Minibinder variants against a bacterial PIN domain-containing protein

This site on a bacterial PIN domain-containing protein mixes two kinds of chemistry. Its helices present leucine, methionine and alanine among charged side chains, many of them basic, so a binder has to cover nonpolar surface while accommodating the charges around it. All structures and effects on binding here are a prediction model's estimates, presumably reasonable but not measured.

Target sequence: MAFVVLFDANVLYPNVLRDLLLRIAQSGFVQAKWTDEILDEVFRNLRKNRPDLDPLKLDRTRSLMNAAVRDCLVTGYEPLVPTLELPDLDDRHVLAAAIKAQARVIVTENLRDFPERILGRWNVEAQSADDFVLDRIELSERVVVGAVRRIVDARRARPTSVAEVLGALERCGLRKSVAALRRCDEAGQE

Starting minibinder, 66 residues: KISIKEYKELVNILETSNDLDEIRSAHRRAVLMYMKADMDDYDTDEEIEMSKEIYEKLKAKKKRLQ

Predicted complex (target, then binder):
Amino acid sequence: MAFVVLFDANVLYPNVLRDLLLRIAQSGFVQAKWTDEILDEVFRNLRKNRPDLDPLKLDRTRSLMNAAVRDCLVTGYEPLVPTLELPDLDDRHVLAAAIKAQARVIVTENLRDFPERILGRWNVEAQSADDFVLDRIELSERVVVGAVRRIVDARRARPTSVAEVLGALERCGLRKSVAALRRCDEAGQE
Amino acid sequence: KISIKEYKELVNILETSNDLDEIRSAHRRAVLMYMKADMDDYDTDEEIEMSKEIYEKLKAKKKRLQ
């Protein structure tokens, strides 16, 4: 059975973190899941915070996210939402989707909004993006290092290095993961 | 900017493979390449069109093999 993870909007919003998570999902390491409601939040916030971005390109990015990962969209969770209690009732759709998808993990930066005592009843765990990615590195460094190198390779026109990508991930909060990746990169440069 | 290595790998898979799983995987790789090229302020119109073209061809081949 696949290891199913649900990505909350706040881990899909930052560009470099989203790219890494999508490449981890494409590797077959996890079965990534999200919903149209989660993507609505991502792109609503992008439009609000980045009015310089072309709306047609944002719509295309949304469509391409759904094409990048097979079986990623969760539907039919809405009837469960009113039965759930969370500190923020607006986060209930995330937990409902995780239950419907039989996810083992919700990857989110809002851990306080997903208390273990509530999630544990559904056999779901909340993890930060840093802890999630660190667990993937510990399982297979090669897959995650490969994902980072593909991000670097995609940016030939502007000099982008492993160091710059890792710096961007660190600014997204991936402190432990970046430390681990920096050790791998130093060893591999020999 | 589009990775020449990735682009060439995807073209090779498109031209030589009839394995549905391999084509599905290549299509998903092309989606990410196109998504980054489309959103990257530094990519030329030619590079965006190259990434779109390989994405569309892999999508079409996937559909034919299904």
């Amino acid at each position: 059975m696949a290891f199913v993870v649900l990505f909350d909007a706040n881990v899909l919003y930052p560009n470099v973190l989203r790219d890494l998570l999508l490449r981890i999902a494409q590797s077959g390491f996890v079965q990534a899941k999200w919903t149209d409601e989660i993507l609505d939040e991502v792109f609503r916030n992008l439009r609000k915070n980045r009015p310089d971005l072309d709306p047609l390109k944002l719509d295309r990015t949304r469509s391409l996210m759904n094409a990048a990962v097979r079986d990623c969209l969760v539907t039919g969770y809405e009837p469960l939402v009113p039965t759930l209690e969370l500190p923020d009732l607006d986060d209930r759709h995330v937990l409902a989707a995780a239950i419907k998808a039989q996810a083992r993990v919700i990857v989110t930066e809002n851990l306080r909004d997903f208390p273990e005592r509530i999630l544990g009843r559904w056999n779901v765990e909340a993890q930060s993006a840093d802890d999630f990615v660190l667990d993937r590195i510990e399982l297979s460094e090669r897959v995650v290092v490969g994902a980072v190198r593909r991000i670097v390779d995609a940016r030939r026109a502007r000099p982008t290095s492993v160091a710059e990508v890792l710096g961007a991930l660190e600014r997204c909060g991936l402190r432990k993961s970046v430390a681990a990746l920096r050790r791998c990169d130093e060893a591999g440069q020999e | 900017k589009i990775s020449i290595k990735e682009y060439k790998e995807l073209v090779n898979i498109l031209e030589t493979s009839n394995d549905l799983d391999e084509i599905r995987s290549a299509h998903r790789r092309a989606v990410l390449m196109y998504m980054k090229a489309d959103m990257d302020d530094y990519d030329t119109d030619e590079e965006i069109e190259m990434s779109k073209e390989i994405y569309e061809k892999l999508k079409a081949k996937k559909k034919r093999l299904q």

The binder meets the site mainly through its second helix. Each trial makes one mutation in the parent, meaning the best design so far, and only a predicted improvement is carried forward.

In trial 1, predicted affinity increases greatly as a result of p.Val31Ala. Valine, in binder helix 2, lies against target Leu64, Ala67 and Ala68, whereas alanine touches only the alanines. Elsewhere, binder Tyr42 gains contact with target Ala157, binder Leu32 leaves target Ala68, and binder Asp40 loses its salt bridge to target Arg155. A lone methyl group probably fits this close approach of helices better than a branched side chain. The variant becomes the parent.

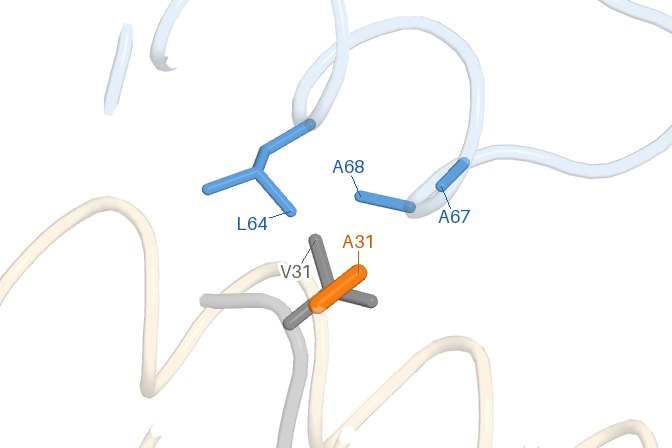
The p.Val31Ala site, with the old side chain gray, the new one orange, and target Leu64, Ala67 and Ala68 blue. In every panel, a dashed line is a polar contact in that particular model; the description keeps to bonds found in a majority of the models.

In trial 2, modelled binding drops with p.Asp38Phe. The helix 2 aspartate forms a salt bridge with target Arg60 and a backbone hydrogen bond with target Lys57. Phenylalanine still touches both and also reaches target Thr61 and Leu64, but makes neither polar interaction. The added nonpolar contact apparently cannot repay that loss.

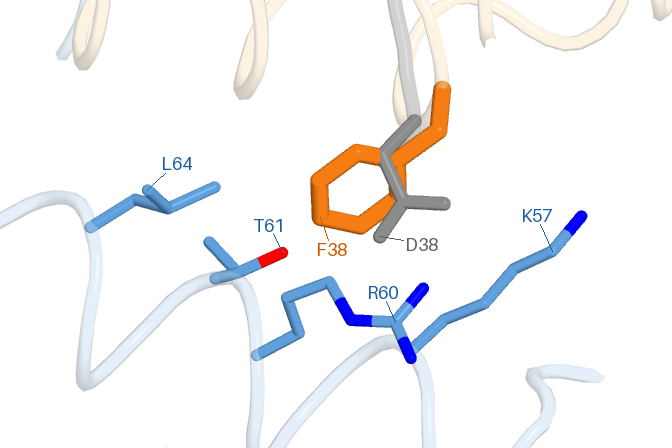
Binder p.Asp38Phe beside target Lys57, Arg60, Thr61 and Leu64.

In trial 3, the prediction places p.Tyr34His below the parent. The tyrosine, also in helix 2, rests on target Arg60 and Leu64 and hydrogen bonds to the arginine. Histidine keeps only the leucine contact, which suggests that the smaller ring cannot span the nonpolar surface and its charged neighbor.

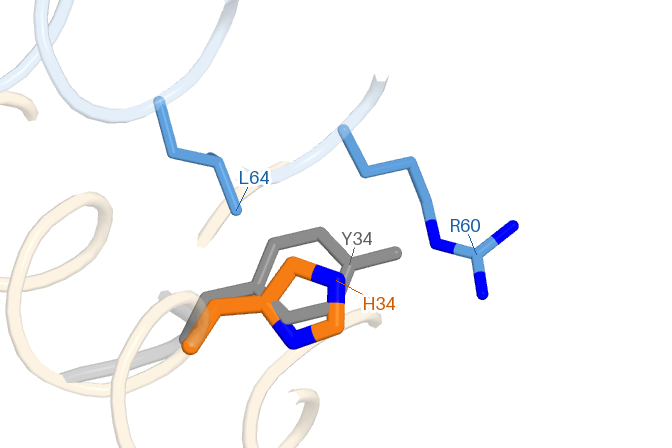
Binder p.Tyr34His with target Arg60 and Leu64.

In trial 4, p.Asp43Ser increases the computed affinity. This aspartate sits in the binder loop after helix 2 and only grazes target Ala157, while serine has no lasting target contact. Binder Met39 gains contact with target Lys57, so the effect may be indirect; the serine's own contacts do not explain it. The mutation joins p.Val31Ala in the parent.

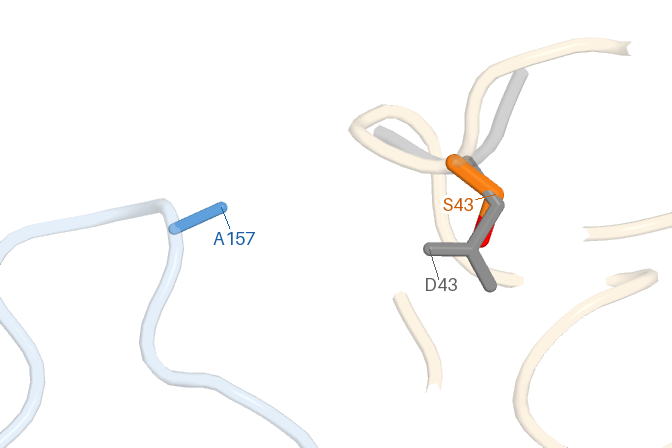
Binder p.Asp43Ser near target Ala157.

In trial 5, given p.Lys1Gly, predicted binding rises. The binder's N-terminal lysine brushes target Ala154 and Ala157, and glycine brushes only Ala154. Nearby, binder Ser3 gains a hydrogen bond to target Asp153. A more flexible terminus may settle more easily here, though such faint contacts leave the cause uncertain. The parent now carries this mutation too.

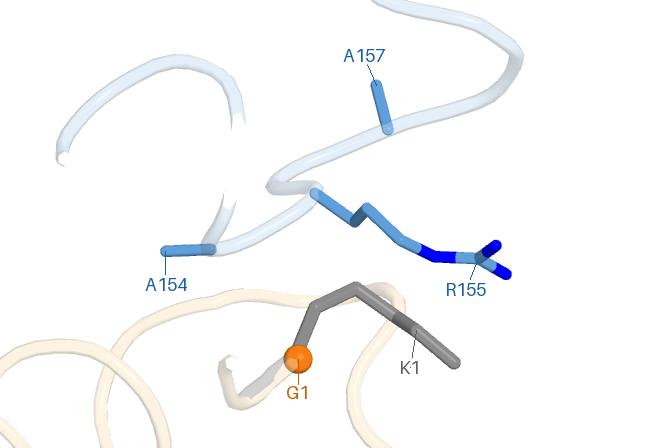
Binder p.Lys1Gly with target Ala154, Arg155 and Ala157.

In trial 6, p.Asp38Phe is tried on the updated parent and is predicted to rank below it. The ring lies against target Lys57 and Arg60, as aspartate does, but the backbone hydrogen bond and salt bridge again disappear. Although binder Met39 gains contact with target Thr61, a neutral ring seems a poor substitute for an acid beside these basic residues.

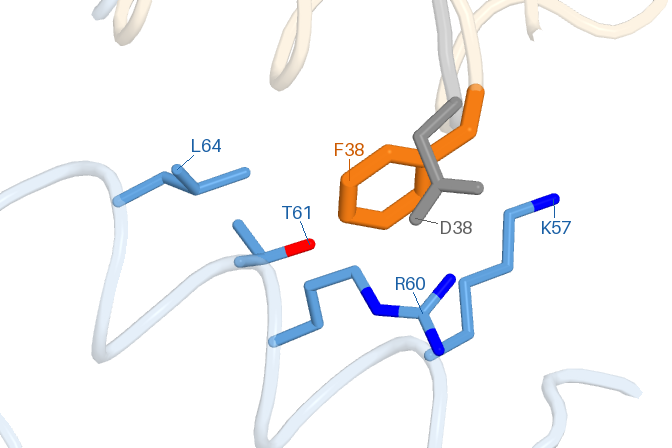
Binder p.Asp38Phe among target Lys57, Arg60, Thr61 and Leu64.

In trial 7, expected affinity holds after p.Tyr55Leu. Tyrosine reaches from binder helix 3 to rest on target Leu64, which leucine scarcely meets. That contact appears to contribute little, and with no clear gain the parent keeps its tyrosine.

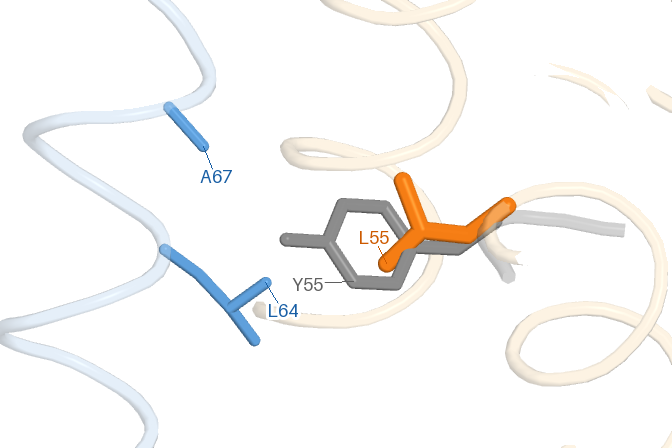
Binder p.Tyr55Leu with target Leu64 and Ala67.

In trial 8, computed binding falls with p.Met35Tyr. The helix 2 methionine nestles among target Leu22, Thr61, Leu64 and Met65. Tyrosine keeps these neighbors and adds a hydrogen bond to target Arg18. The surrounding contacts shift, however: binder Leu32 and Met39 gain packing, while binder Arg28 leaves target Val69 and binder Lys36 loses its hydrogen bond to target Asn15 and its packing against target Asp19. A flexible, nonpolar chain probably fits this patch better than a rigid ring.

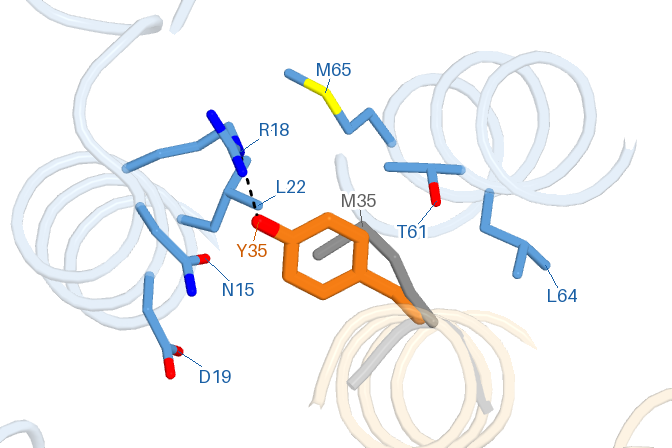
Binder p.Met35Tyr amid target Arg18, Leu22, Thr61, Leu64 and Met65.

In trial 9, modelling puts p.Ser3Asp about level with the parent. Serine, in the binder's N-terminal loop, hydrogen bonds to target Asp153. Aspartate stays in contact but replaces that bond with a pairing of like charges. The tolerance suggests that the bond matters little, and cautions against crediting it for the gain in trial 5.

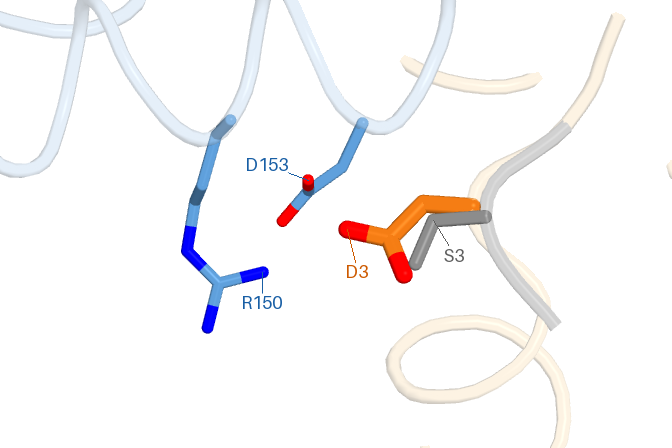
Binder p.Ser3Asp with target Arg150 and Asp153.

In trial 10, p.Lys36Thr leaves predicted affinity about the same. The helix 2 lysine hydrogen bonds to target Asn15 and forms a salt bridge with target Asp19; threonine merely touches Asp19. Binder Met39 also gains contact with target Thr61, and binder Asp38 loses its packing against target Arg60. The lysine's polar bonds may return little more than the cost of shedding water to form them.

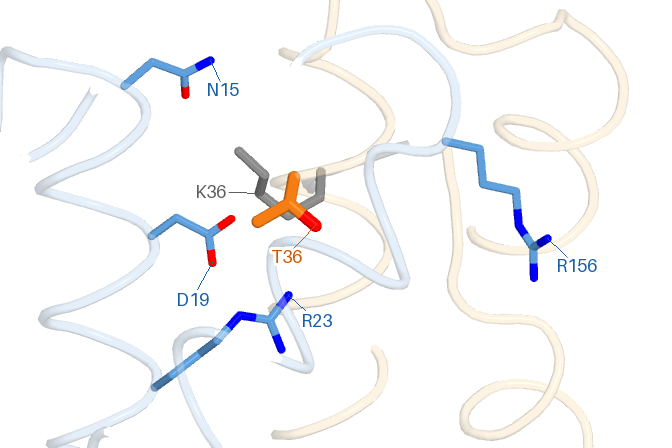
Binder p.Lys36Thr near target Asn15, Asp19, Arg23 and Arg156.

In trial 11, modelled binding stays level with p.Lys36Met. Methionine lies against target Asn15 and Asp19 without the lysine's polar bonds. Elsewhere, binder Glu6 gains salt bridges to target Arg23 and Arg150, while binder Arg29 approaches the like charge of Arg150. Compensation is possible, but the two substitutions together imply that position 36 does not need a positive charge.

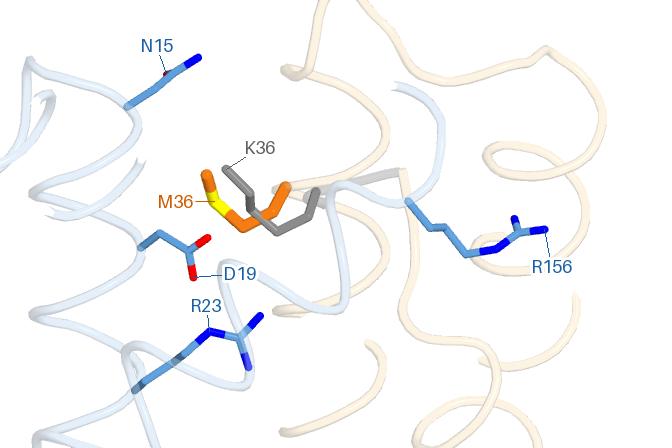
Binder p.Lys36Met near target Asn15, Asp19, Arg23 and Arg156.

In trial 12, the prediction ranks p.Glu15Lys alongside the parent. Neither side chain at this helix 1 position keeps contact with the target, which is presumably why even a charge reversal makes little difference.

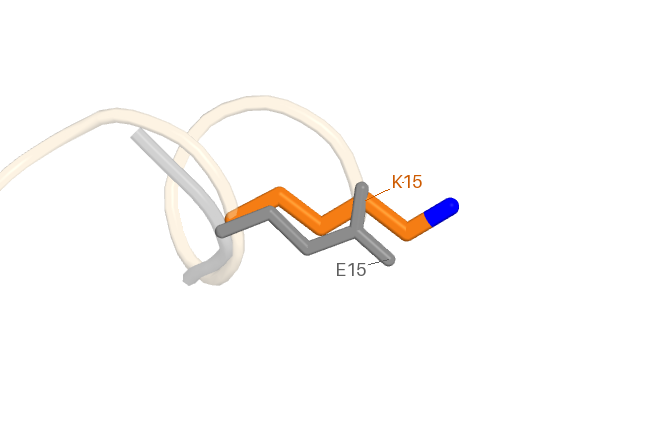
Binder p.Glu15Lys, with no target residue close enough to draw.

In trial 13, computed affinity decreases sharply as a result of p.Asp38Arg. The backbone hydrogen bond to target Lys57 survives, but the salt bridge to target Arg60 gives way to neighboring positive charges. Binder Tyr34 also loses its packing against that arginine. Phenylalanine only removes the attraction, whereas arginine adds repulsion, which plausibly accounts for the larger penalty.

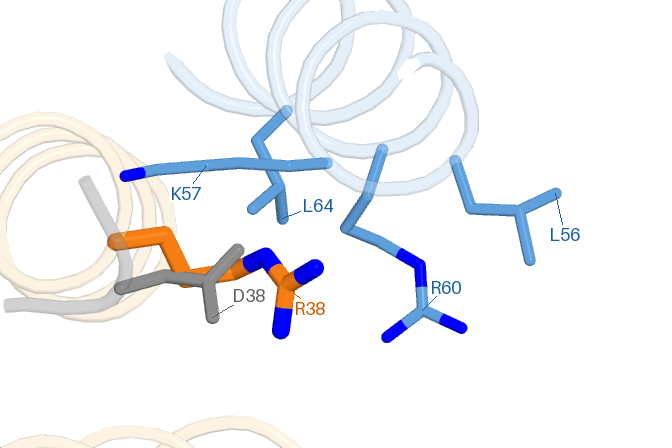
Binder p.Asp38Arg with target Leu56, Lys57, Arg60 and Leu64.

In trial 14, given p.Met39Arg, expected binding drops. Methionine, at the end of binder helix 2, lies against target Lys57 and Leu58. Arginine leaves both for target Thr61 and brings its charge near target Arg18. Lost nonpolar contact and repulsion may both contribute.

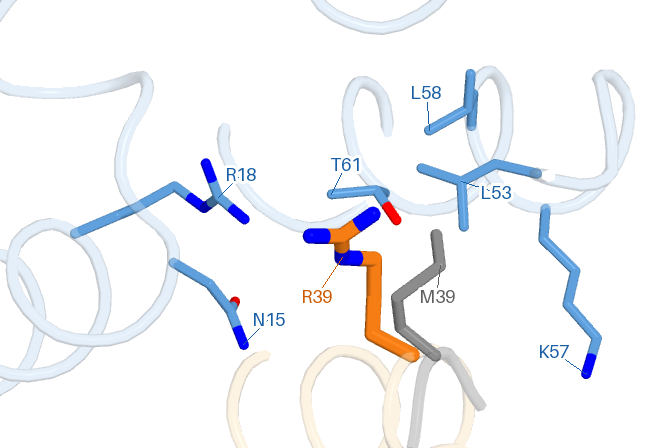
Binder p.Met39Arg among target Arg18, Lys57, Leu58 and Thr61.

In trial 15, modelling places p.Ala31Ile below the parent. Isoleucine keeps alanine's contacts with target Ala67 and Ala68 and, like the starting valine, also touches target Leu64. Binder Ile2 gains a backbone hydrogen bond to target Arg155, but binder Arg28 and Lys36 lose contacts along helix 2. Both branched residues fare worse than alanine, supporting the inference that bulk here keeps the helix from seating well.

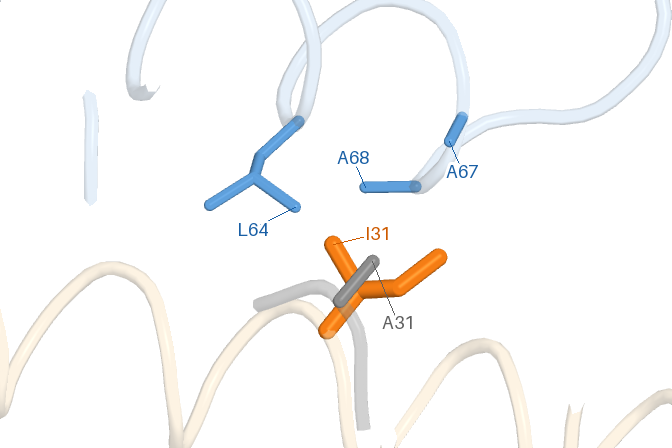
Binder p.Ala31Ile facing target Leu64, Ala67 and Ala68.

In trial 16, p.Tyr34Met decreases predicted affinity. Methionine preserves the packing against target Arg60 and Leu64 but lacks tyrosine's hydrogen bond to the arginine. Among other shifts, binder Asp38 loses its backbone hydrogen bond to target Lys57, and binder Asp41 gains a salt bridge to target Arg50. Histidine and methionine both forfeit the Arg60 hydrogen bond, so tyrosine's hydroxyl, held out on a rigid ring, probably matters.

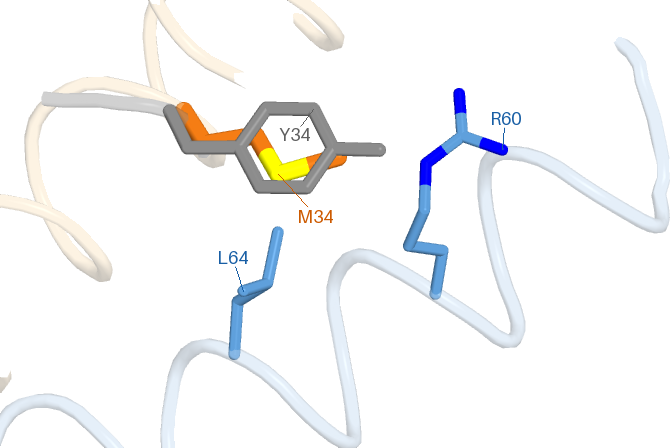
Binder p.Tyr34Met beside target Arg60 and Leu64.

In trial 17, computed binding stays about level with p.Tyr55Val. The short valine gives up tyrosine's contact with target Leu64 and finds no steady replacement. As with leucine, this suggests that the interface depends little on this helix 3 position, and the parent is unchanged.

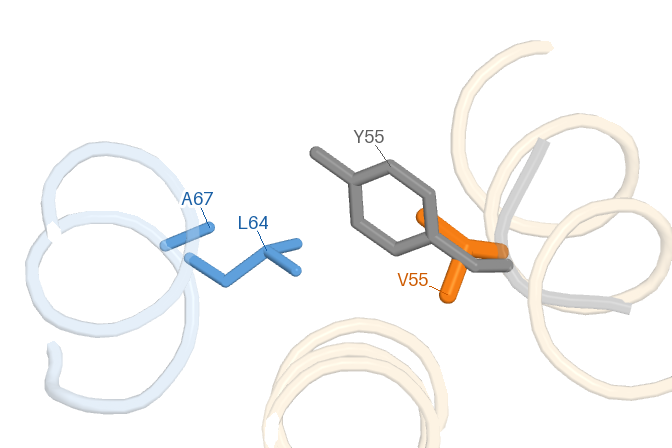
Binder p.Tyr55Val with target Leu64 and Ala67.

The best design of the series is the trial 5 variant, which carries p.Lys1Gly, p.Val31Ala and p.Asp43Ser. It is predicted to bind far better than the start, and its interface is modelled with confidence.

Final sequence: GISIKEYKELVNILETSNDLDEIRSAHRRAALMYMKADMDDYSTDEEIEMSKEIYEKLKAKKKRLQ

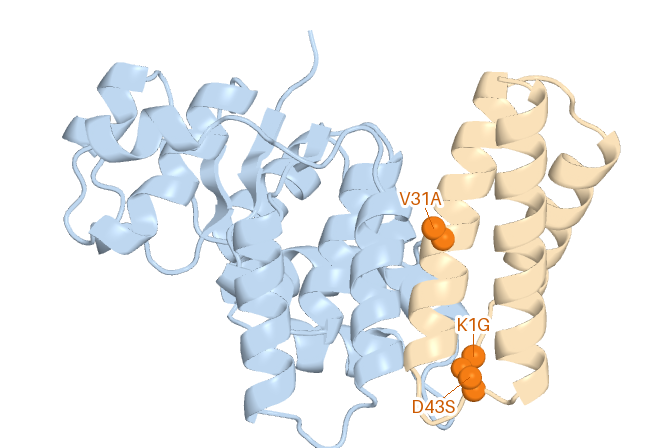
The final complex, with the target pale blue, the binder pale orange, and side chains that differ from the start as orange spheres.

The predictions favor an interface carried by binder helix 2. They prefer a small alanine at position 31, opposite target Ala67 and Ala68, and flexible, nonpolar methionines at 35 and 39, against the target's Leu22 to Met65 contact patch and its Lys57 and Leu58, respectively. Target Arg60 is best met by a hydrogen-bonding tyrosine at binder position 34 and an acid at 38. Binder Arg28 and Leu32 also sit in the interface, but their preferences are untested.

Outside that core, the predictions favor glycine at binder position 1 and serine at 43, for unclear reasons, and tolerate the substitutions tried at 3, 15, 36 and 55. They disfavor branched bulk at 31, tyrosine at 35, loss of either polar bond to target Arg60, and arginine facing the target's basic residues from 39 or, above all, from 38.